Replacements in a minibinder against a fibronectin type-III domain

The site posed the problem of fitting helices against the face of a β-sheet, where aromatic rings, polar side chains and exposed backbone lay close together. A binder had to cover greasy surface there without stranding polar groups away from water. The target was a fibronectin type-III domain-containing protein from Marinilabiliaceae, and the binder was a 93-residue minibinder. Structures and outcomes alike came from computation, and nothing was measured in an assay.

Target sequence: MEKTKYWLMALVITVLLGCEKMEDNYEQYISHRIYSPKVMDLTAHIGYKTALLEWTNPAGDMAQKIEIVYDDVLIHSEELISSYQLTDLELKGYQVFVYTIDQHGNRSVPAQVYIFPSGEEE

Starting binder: DEFSEEELRELRERMEEIIRELFRENLEEMRRKGFNARKQRRLYRKMKYRMEDFLENFRRNQRRYEEIQYSREELLEQFRQNMQQYFERALRQ

Predicted starting complex, target first:
């Protein structure tokens, strides 16, 4: 126990460095770095095991591509689409994230929407 | 960073109140659509299931929510809109 005080100090430093994996790049790396402009007004229209996503792309010519992420699925579009239909969804909830990608490869802060596809058939 | 159990419990409590408010606001409509007590309890259970699923998705996406510095109020409004749409769809059938 007495010889553990250095280990307790190291543990505290490790915890602070663990906060630093957020913090090594924390405030200035994550939140103040170069980001592509974000999409606006992301909405979802639920259907039978489907969801139609719609959004408004940012003005200007910086954003050029779209990425959509949910669970382990990544959908990449080389075009700045403003809608996309998800199909073959399971009857569970998904948190869906939509990013733009600018001409330099930077991701936007994502827009998000929660969906739960219909299983109450049509 | 992990969400505390207290944070998740507080969110659940607020979401449960949203579900109860939806039921209170729509009692007459449910009656007009032929919802007896059994149908109402079934719908309530389905909405509670969706609430738990929503909370699990929120927890699973912790890193993405940390990146976007989520707003609790916006999250709850998103939940409310989802539940309202589900409720309205259930009443049409």
């Amino acid at each position: 126990m007495e010889k553990t005080k250095y280990w307790l100090m190291a543990l505290v430093i490790t915890v602070l460095l663990g906060c630093e994996k957020m913090e090594d790049n924390y405030e200035q790396y994550i939140s103040h770095r170069i980001y592509s402009p974000k999409v606006m007004d992301l909405t979802a229209h639920i259907g039978y095991k489907t969801a139609l996503l719609e959004w408004t792309n940012p003005a200007g010519d910086m954003a050029q591509k779209i990425e959509i992420v949910y669970d382990d699925v990544l959908i990449h579009s080389e075009e700045l689409i403003s809608s996309y239909q998800l199909t073959d969804l399971e009857l569970k909830g998904y948190q869906v994230f939509v990013y733009t990608i600018d001409q330099h490869g930077n991701r936007s802060v994502p827009a998000q929407v929660y969906i739960f596809p219909s299983g109450e058939e049509e | 960073d992990e969400f505390s159990e207290e944070e998740l419990r507080e969110l659940r409590e607020r979401m449960e109140e949203i579900i109860r408010e939806l039921f209170r606001e729509n009692l007459e409509e449910m009656r007009r659509k032929g919802f007896n007590a059994r149908k109402q309890r079934r719908l309530y259970r389905k909405m509670k299931y969706r609430m738990e699923d929503f909370l699990e998705n929120f927890r699973r996406n912790q890193r993405r929510y940390e990146e976007i510095q989520y707003s609790r109020e916006e999250l709850l409004e998103q939940f409310r809109q989802n539940m309202q749409q589900y409720f309205e769809r259930a009443l049409r059938q």

In the starting model, the binder's second helix lay across target Gly93, Phe97, Tyr114 and Phe116. The following loop reached target Gln95 and Pro110, and the third helix met target Ile46 and the strand from Gln112 to Tyr114. Each variant was made from, and compared with, the best binder so far, called the parent sequence. Replaced residues always belong to the binder.

1. The variant had glutamate in place of Phe54, a second-helix residue that had packed against target Tyr114. The change seemed to do nothing to predicted binding, and the parent sequence stayed. The binder took a different pose, with Glu54 forming a salt bridge to target Arg33, so the tie said little about the ring's value in the original pose.

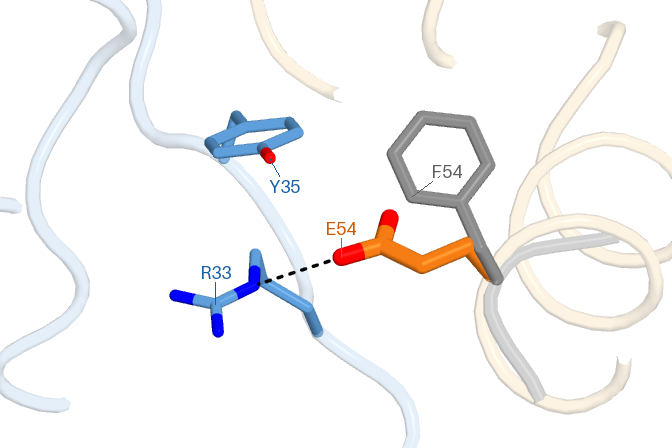
Glutamate in place of Phe54, with target Arg33 and Tyr35; in the close-ups the old side chain is gray, the new one orange and the target's residues blue. Here and below, any dashes link polar atoms that lie close in one sampled model; some don't hold up in repeat predictions, and the text doesn't count them.

2. Glutamate was put in place of Arg50, which had rested on target Phe116 from the second helix. This variant was predicted to be a far weaker binder than the parent sequence and was dropped. No reliable pose emerged. Arginine can lay its long, flat side chain on an aromatic ring, and a shorter, negatively charged one probably suited that surface poorly.

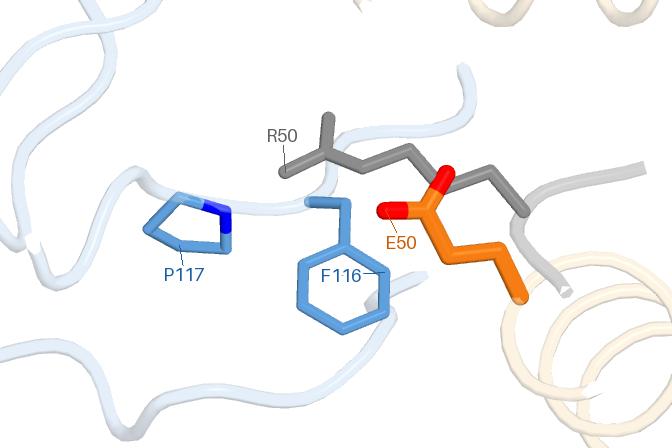
Glutamate in place of Arg50, with target Phe116 and Pro117.

3. The variant carried isoleucine in place of Arg50, beside target Phe116, and tyrosine in place of Arg89, which had touched target Ile46 from the third helix. The computed outcome was a more stable complex, and both replacements entered the parent sequence. In a shifted pose, Ile50 packed against target Tyr114 and Phe116, and Tyr89 against target Ser118. Binder Gln85 gained a hydrogen bond to the backbone of target Ala44, while binder Asn57 lost its bond to that of Gly93. Hydrocarbon between two rings plausibly helped, though neither replacement was tested alone.

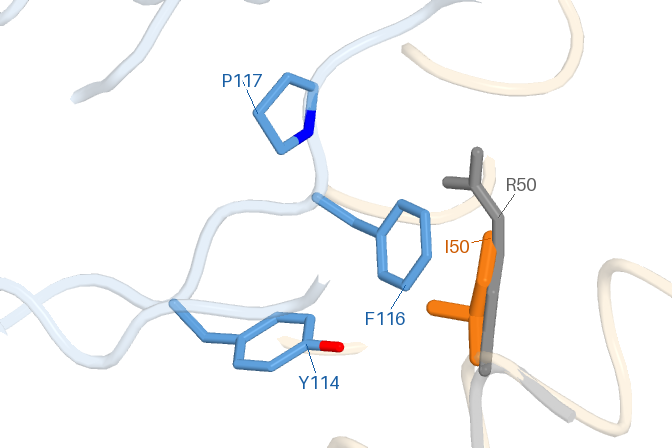
Isoleucine in place of Arg50, with target Tyr114, Phe116 and Pro117.

4. Phenylalanine went in place of Ile50, which had contacted target Tyr114 and Phe116, and threonine in place of Asn61, which had only grazed target Gln95 and Phe97. It seemed that the pair left predicted affinity far lower, and it was discarded. The binder had no dependable placement. A rigid ring may have been too large at position 50, or the β-branched threonine may have disturbed the helix.

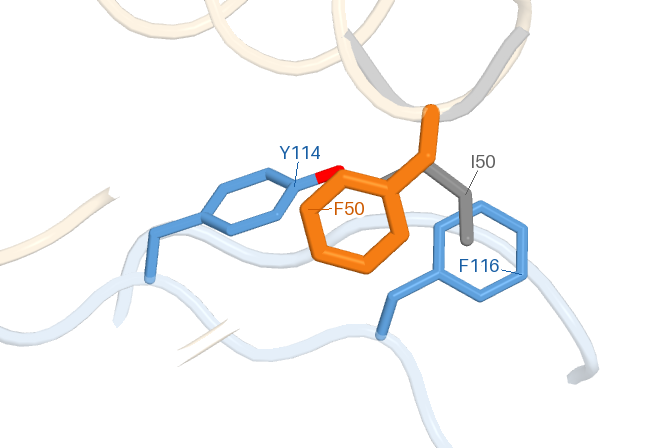
Phenylalanine in place of Ile50, with target Tyr114 and Phe116.

5. The variant had glutamine in place of Glu77, a third-helix residue with no lasting target contact. Placed in the parent sequence, it shifted modelled binding unfavorably and was not kept. Gln77 also stayed clear of the target, and binder Gln85 gained contact with target His45. The contacts did not explain the loss.

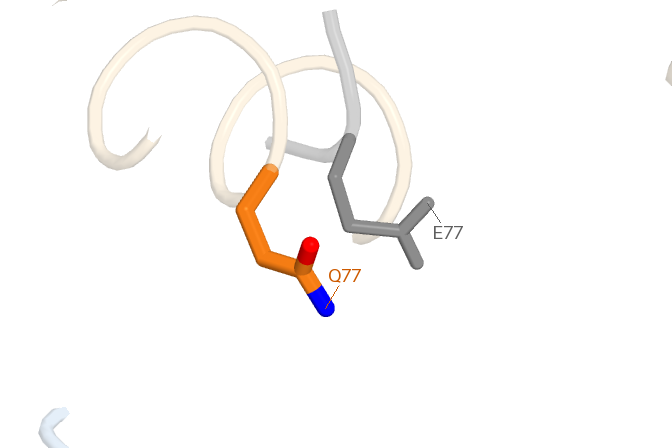
Glutamine in place of Glu77, with no target residue near enough to draw.

6. Arginine was put in place of Tyr65, a loop residue that had hydrogen-bonded to target Gln95 and Gln112. The change seemed to make no difference to predicted binding, so tyrosine stayed. Arg65 found no steady partner, binder Arg64 left target Phe97, and binder Ile68 left target Pro110. These loop contacts apparently contributed little.

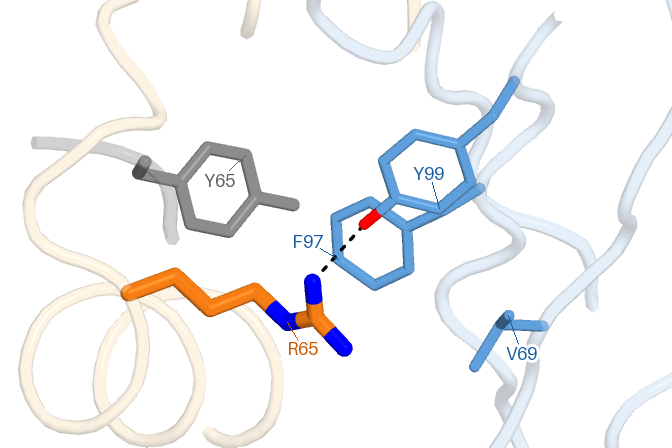
Arginine in place of Tyr65, with target Val69, Phe97 and Tyr99.

7. The variant combined histidine in place of Asp53 with arginine in place of Ile68. From the second helix, Asp53 had hydrogen-bonded to target Tyr114 and the backbone of Gly93, while Ile68 had touched target Pro110. The variant was computed to be a much weaker binder and was set aside. Its pose was uncertain. Histidine probably could not reproduce the carboxylate's bonds, although the new charge in the loop may also have cost something.

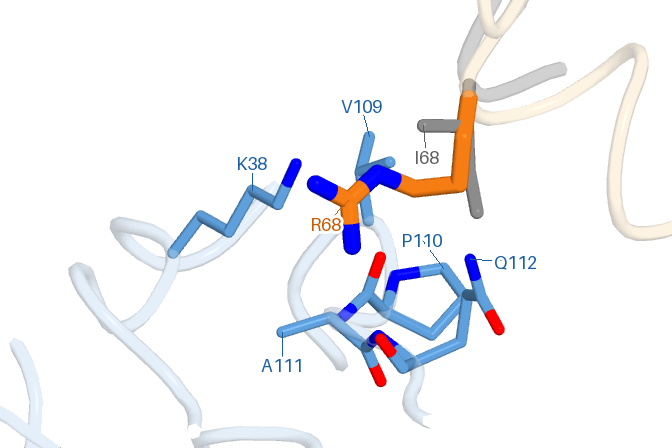
Arginine in place of Ile68, with target Lys38, Val109, Pro110 and Gln112.

8. Glutamate went in place of Lys46, which had lain against target Phe116, and methionine in place of Tyr86, which had packed on target Ile46. The predicted outcome was a greatly destabilized complex, and neither was retained. No trustworthy pose was found. As at position 50, an acid near target Phe116 was a plausible cause, but its effect could not be separated from methionine's.

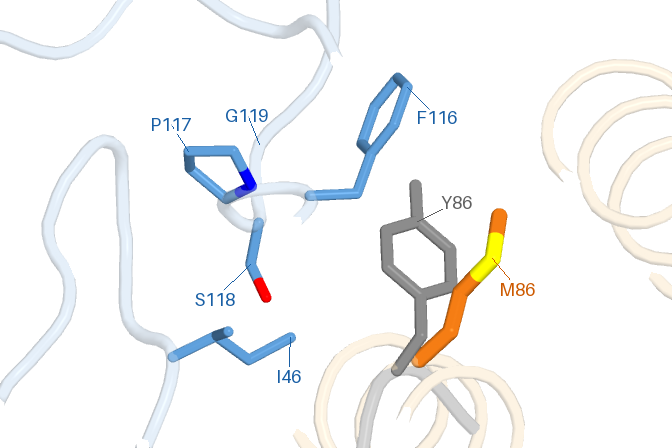
Methionine in place of Tyr86, with target Ile46, Phe116 and Ser118.

9. The variant had methionine in place of Gln78 and glutamine in place of Tyr86, both on the third helix. Gln78 had hydrogen-bonded to target Gln112 and touched Val113, and Tyr86 had contacted target Ile46. It seemed that the pair left computed affinity higher, and it joined the parent sequence. The pose shifted, with Met78 packing on target Gln112 and Tyr114, and Gln86 bonding to the backbone of target Phe116. Binder Tyr89 now covered target Ile46, and binder Tyr70 took over from Tyr65 in bonding to target Gln95. The gain may have come from either replacement or from the general reseating.

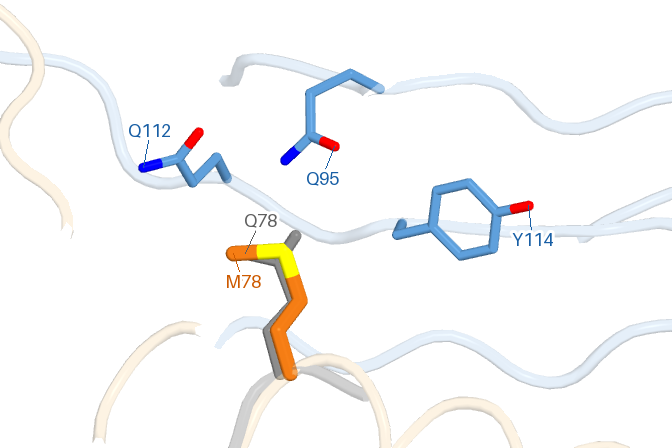
Methionine in place of Gln78, with target Gln95, Gln112 and Tyr114.

10. Valine was put in place of Asn57, which had touched target Tyr114 from the second helix. In the parent sequence it shifted predicted binding favorably and was carried forward. Val57 packed against target Gly93, Gln95 and Tyr114, and binder Asn61 gained a hydrogen bond to target Gln95. Asparagine had already lost its backbone partner, so a compact nonpolar group probably filled this space without burying an unpaired amide.

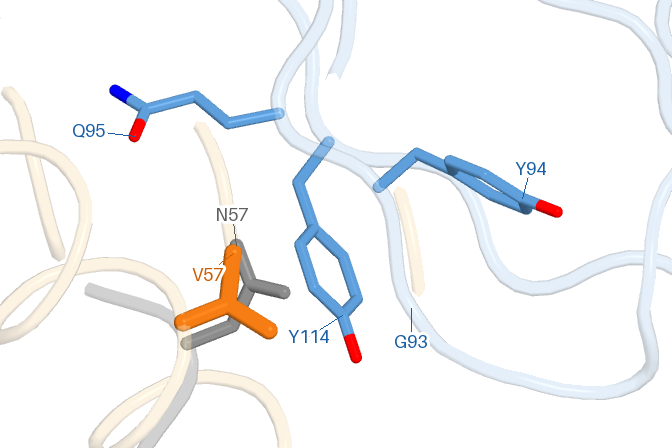
Valine in place of Asn57, with target Gly93, Tyr94, Gln95 and Tyr114.

11. The variant carried isoleucine in place of Asp53, the hydrogen-bond partner of target Gly93 and Tyr114, and leucine in place of Val57, which had sat against both. The changes seemed to hurt predicted binding badly and were dropped. The model gave no convincing pose. Isoleucine could not make aspartate's bonds, and leucine may have crowded the space that valine filled.

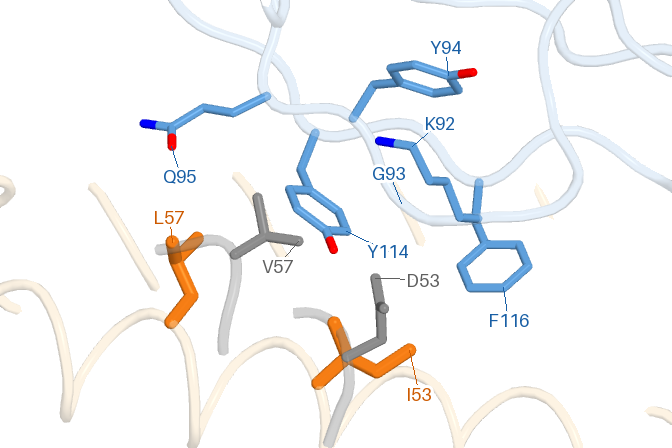
Isoleucine in place of Asp53 and leucine in place of Val57, with target Gly93, Gln95, Tyr114 and Phe116.

12. Arginine was tried again in place of Tyr65, which by now lay on target Phe97. The variant was about equal to the parent sequence in modelled binding and was not adopted. Arg65 kept that contact, while binder Val57 lost touch with target Gln95. A flat guanidinium group could presumably cover the ring about as well as tyrosine.

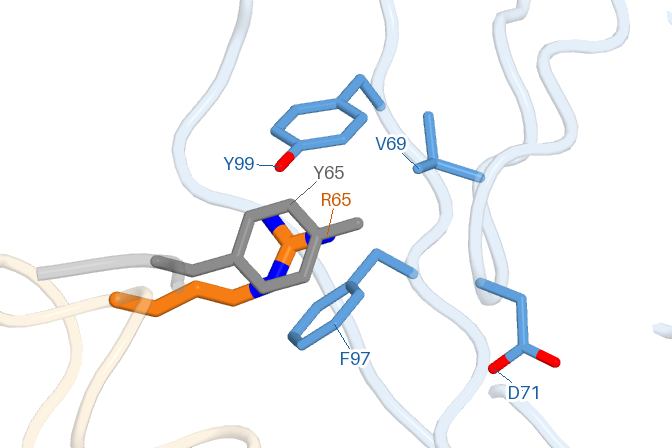
Arginine in place of Tyr65, with target Val69, Asp71, Phe97 and Tyr99.

13. The variant had alanine in place of Asn82, a third-helix residue that had packed on target Tyr114 and hydrogen-bonded to its backbone. The computed outcome was a stabilized complex, and alanine entered the parent sequence. Ala82 still touched the tyrosine, binder Gln85 took over the backbone bond, and binder Glu88 gained a bond to target His45. Binder Phe54 lost a backbone bond to target Tyr114. A small, helix-favoring residue may have let the helix settle more comfortably against the strand.

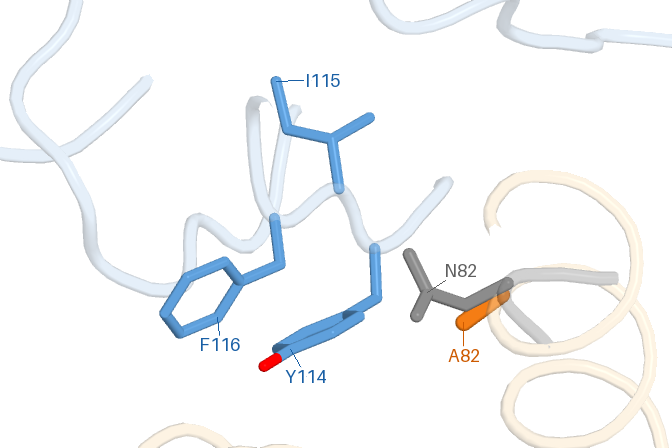
Alanine in place of Asn82, with target Tyr114, Ile115 and Phe116.

14. Lysine went in place of Arg64, which had formed a salt bridge with target Asp72 and bonded to the backbone of Asp71, and arginine in place of Tyr65, on target Phe97. It seemed that the pair left predicted affinity about where it was, and the parent sequence stood. Arg65 stayed on the ring, but Lys64 made no lasting contact. The salt bridge appeared dispensable, perhaps because water competed for it.

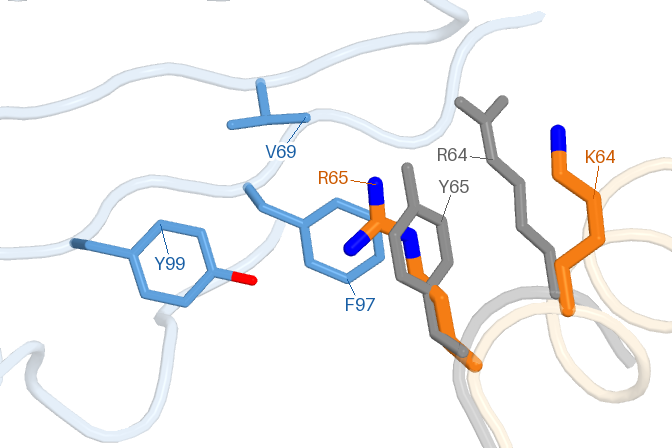
Lysine in place of Arg64 and arginine in place of Tyr65, with target Val69, Phe97 and Tyr99.

15. The variant paired lysine in place of Arg38, a second-helix residue without steady target contact, with arginine in place of Tyr65, on target Phe97. In the parent sequence these left modelled binding essentially level, and neither was kept. Lys38 preserved the charge and stayed off the target, and Arg65 again met Phe97.

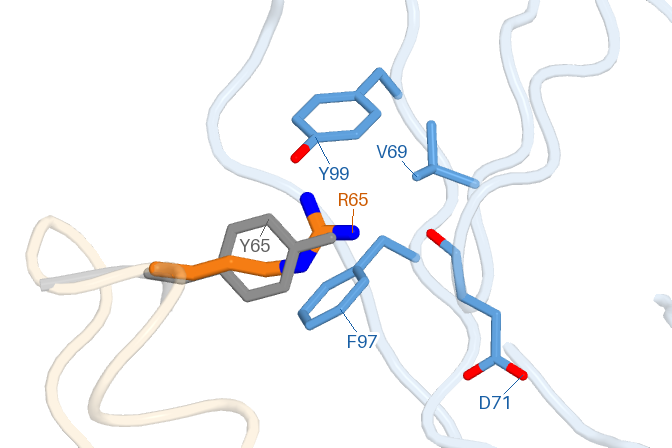
Arginine in place of Tyr65, with target Val69, Asp71, Phe97 and Tyr99.

16. Leucine was put in place of Phe58, a second-helix residue with no stable target contact, and isoleucine in place of Ala82, which had touched target Tyr114. The changes seemed to do great harm to predicted binding and were discarded. Leu58 brushed target Gln95, and Ile82 still met Tyr114. However, binder Gln85 lost target Ala44 and Ile46, and binder Gln86 lost its backbone bond to target Phe116. Isoleucine may have propped the helix away, though removing Phe58 could also have upset the binder's own packing.

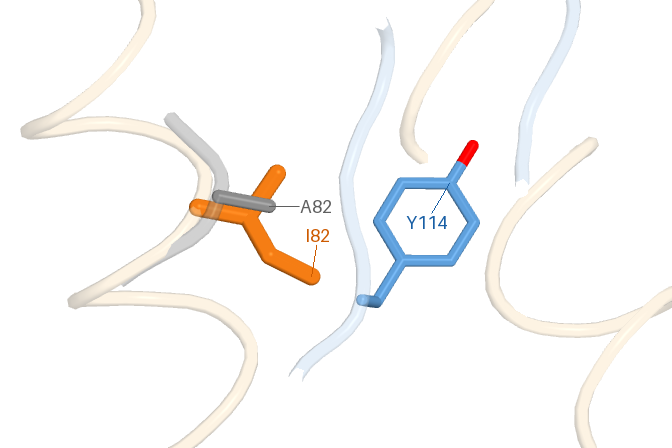
Isoleucine in place of Ala82, with target Tyr114.

17. The variant had only arginine in place of Tyr65, the loop residue on target Phe97. It was predicted to bind much like the parent sequence, which was retained. Arg65 held the same contact, and binder Met78 picked up target Tyr114. The position again appeared to accept either side chain.

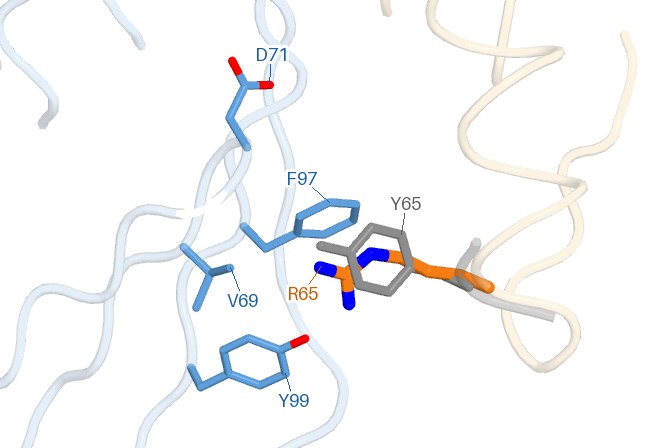
Arginine in place of Tyr65, with target Val69, Asp71, Phe97 and Tyr99.

18. Lysine went in place of Asp53, which had bonded to target Gly93 and Tyr114, and tyrosine in place of Arg64, the partner of target Asp71 and Asp72. The predicted outcome was a less stable complex, and the pair was dropped. Lys53 kept only a contact with target Phe116, Tyr64 had no steady partner, and binder Ile50 and Val57 both lost target Tyr114. Since variant 14 had tolerated losing Arg64's contacts, the missing aspartate was the likelier cause.

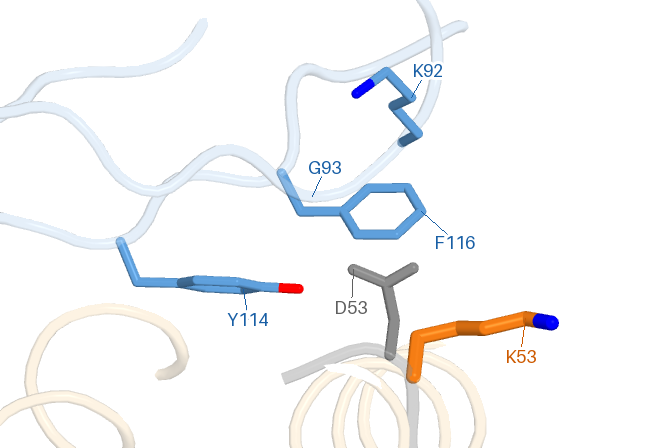
Lysine in place of Asp53, with target Lys92, Gly93, Tyr114 and Phe116.

19. The variant had glutamate in place of Arg72, a third-helix residue that made no persistent target contact. It seemed that the replacement left computed affinity about the same, and it was not carried forward. Glu72 also stayed off the target, which probably explained the tolerance of a reversed charge.

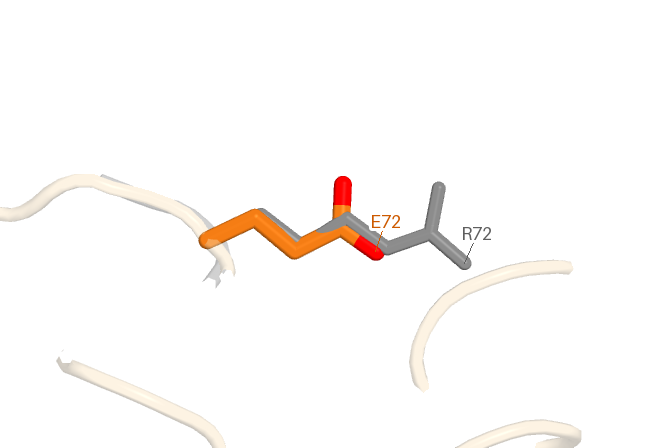
Glutamate in place of Arg72, with no target residue near enough to draw.

The best design overall was variant 13, which differed from the start by Ile50, Val57, Met78, Ala82, Gln86 and Tyr89. It was predicted to bind far better than the starting binder, and its interface was modelled with confidence.

Final binder: DEFSEEELRELRERMEEIIRELFRENLEEMRRKGFNARKQRRLYRKMKYIMEDFLEVFRRNQRRYEEIQYSREELLEMFRQAMQQQFEYALRQ

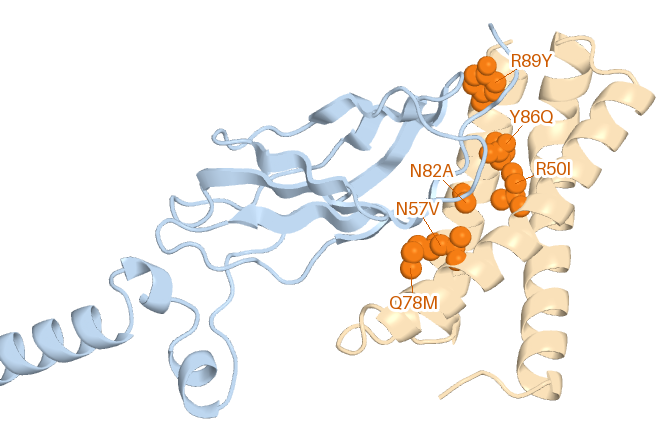
The whole final complex, with the target pale blue, the binder pale orange and the side chains that differ from the start as orange spheres.

The predictions favored an interface built around target Tyr114 and Phe116. Binder Tyr49, Ile50, Phe54, Val57 and Ala82 covered these rings, with modest nonpolar side chains preferred at positions 50 and 57 and a very small one at 82. Among them, Asp53 supplied hydrogen bonds to target Tyr114 and the Gly93 backbone. Every variant lacking it fared worse, although each carried a second replacement.

Along the third helix, the favored design used methionine at 78 against target Gln112, glutamines at 85 and 86 to bond to exposed target backbone, and tyrosine at 89 over target Ile46 and Ser118. Of these, the replacements at 78, 86 and 89 were only ever introduced in pairs. Positions 64 and 65 were more forgiving, and their contacts appeared secondary.

The predictions argued against an acid at position 50 and against glutamine in place of Glu77, the latter for no visible reason. With less certainty, because the replacements were paired, they also disfavored an acid at binder position 46, removal of Asp53, and bulkier side chains than isoleucine at 50, valine at 57 or alanine at 82.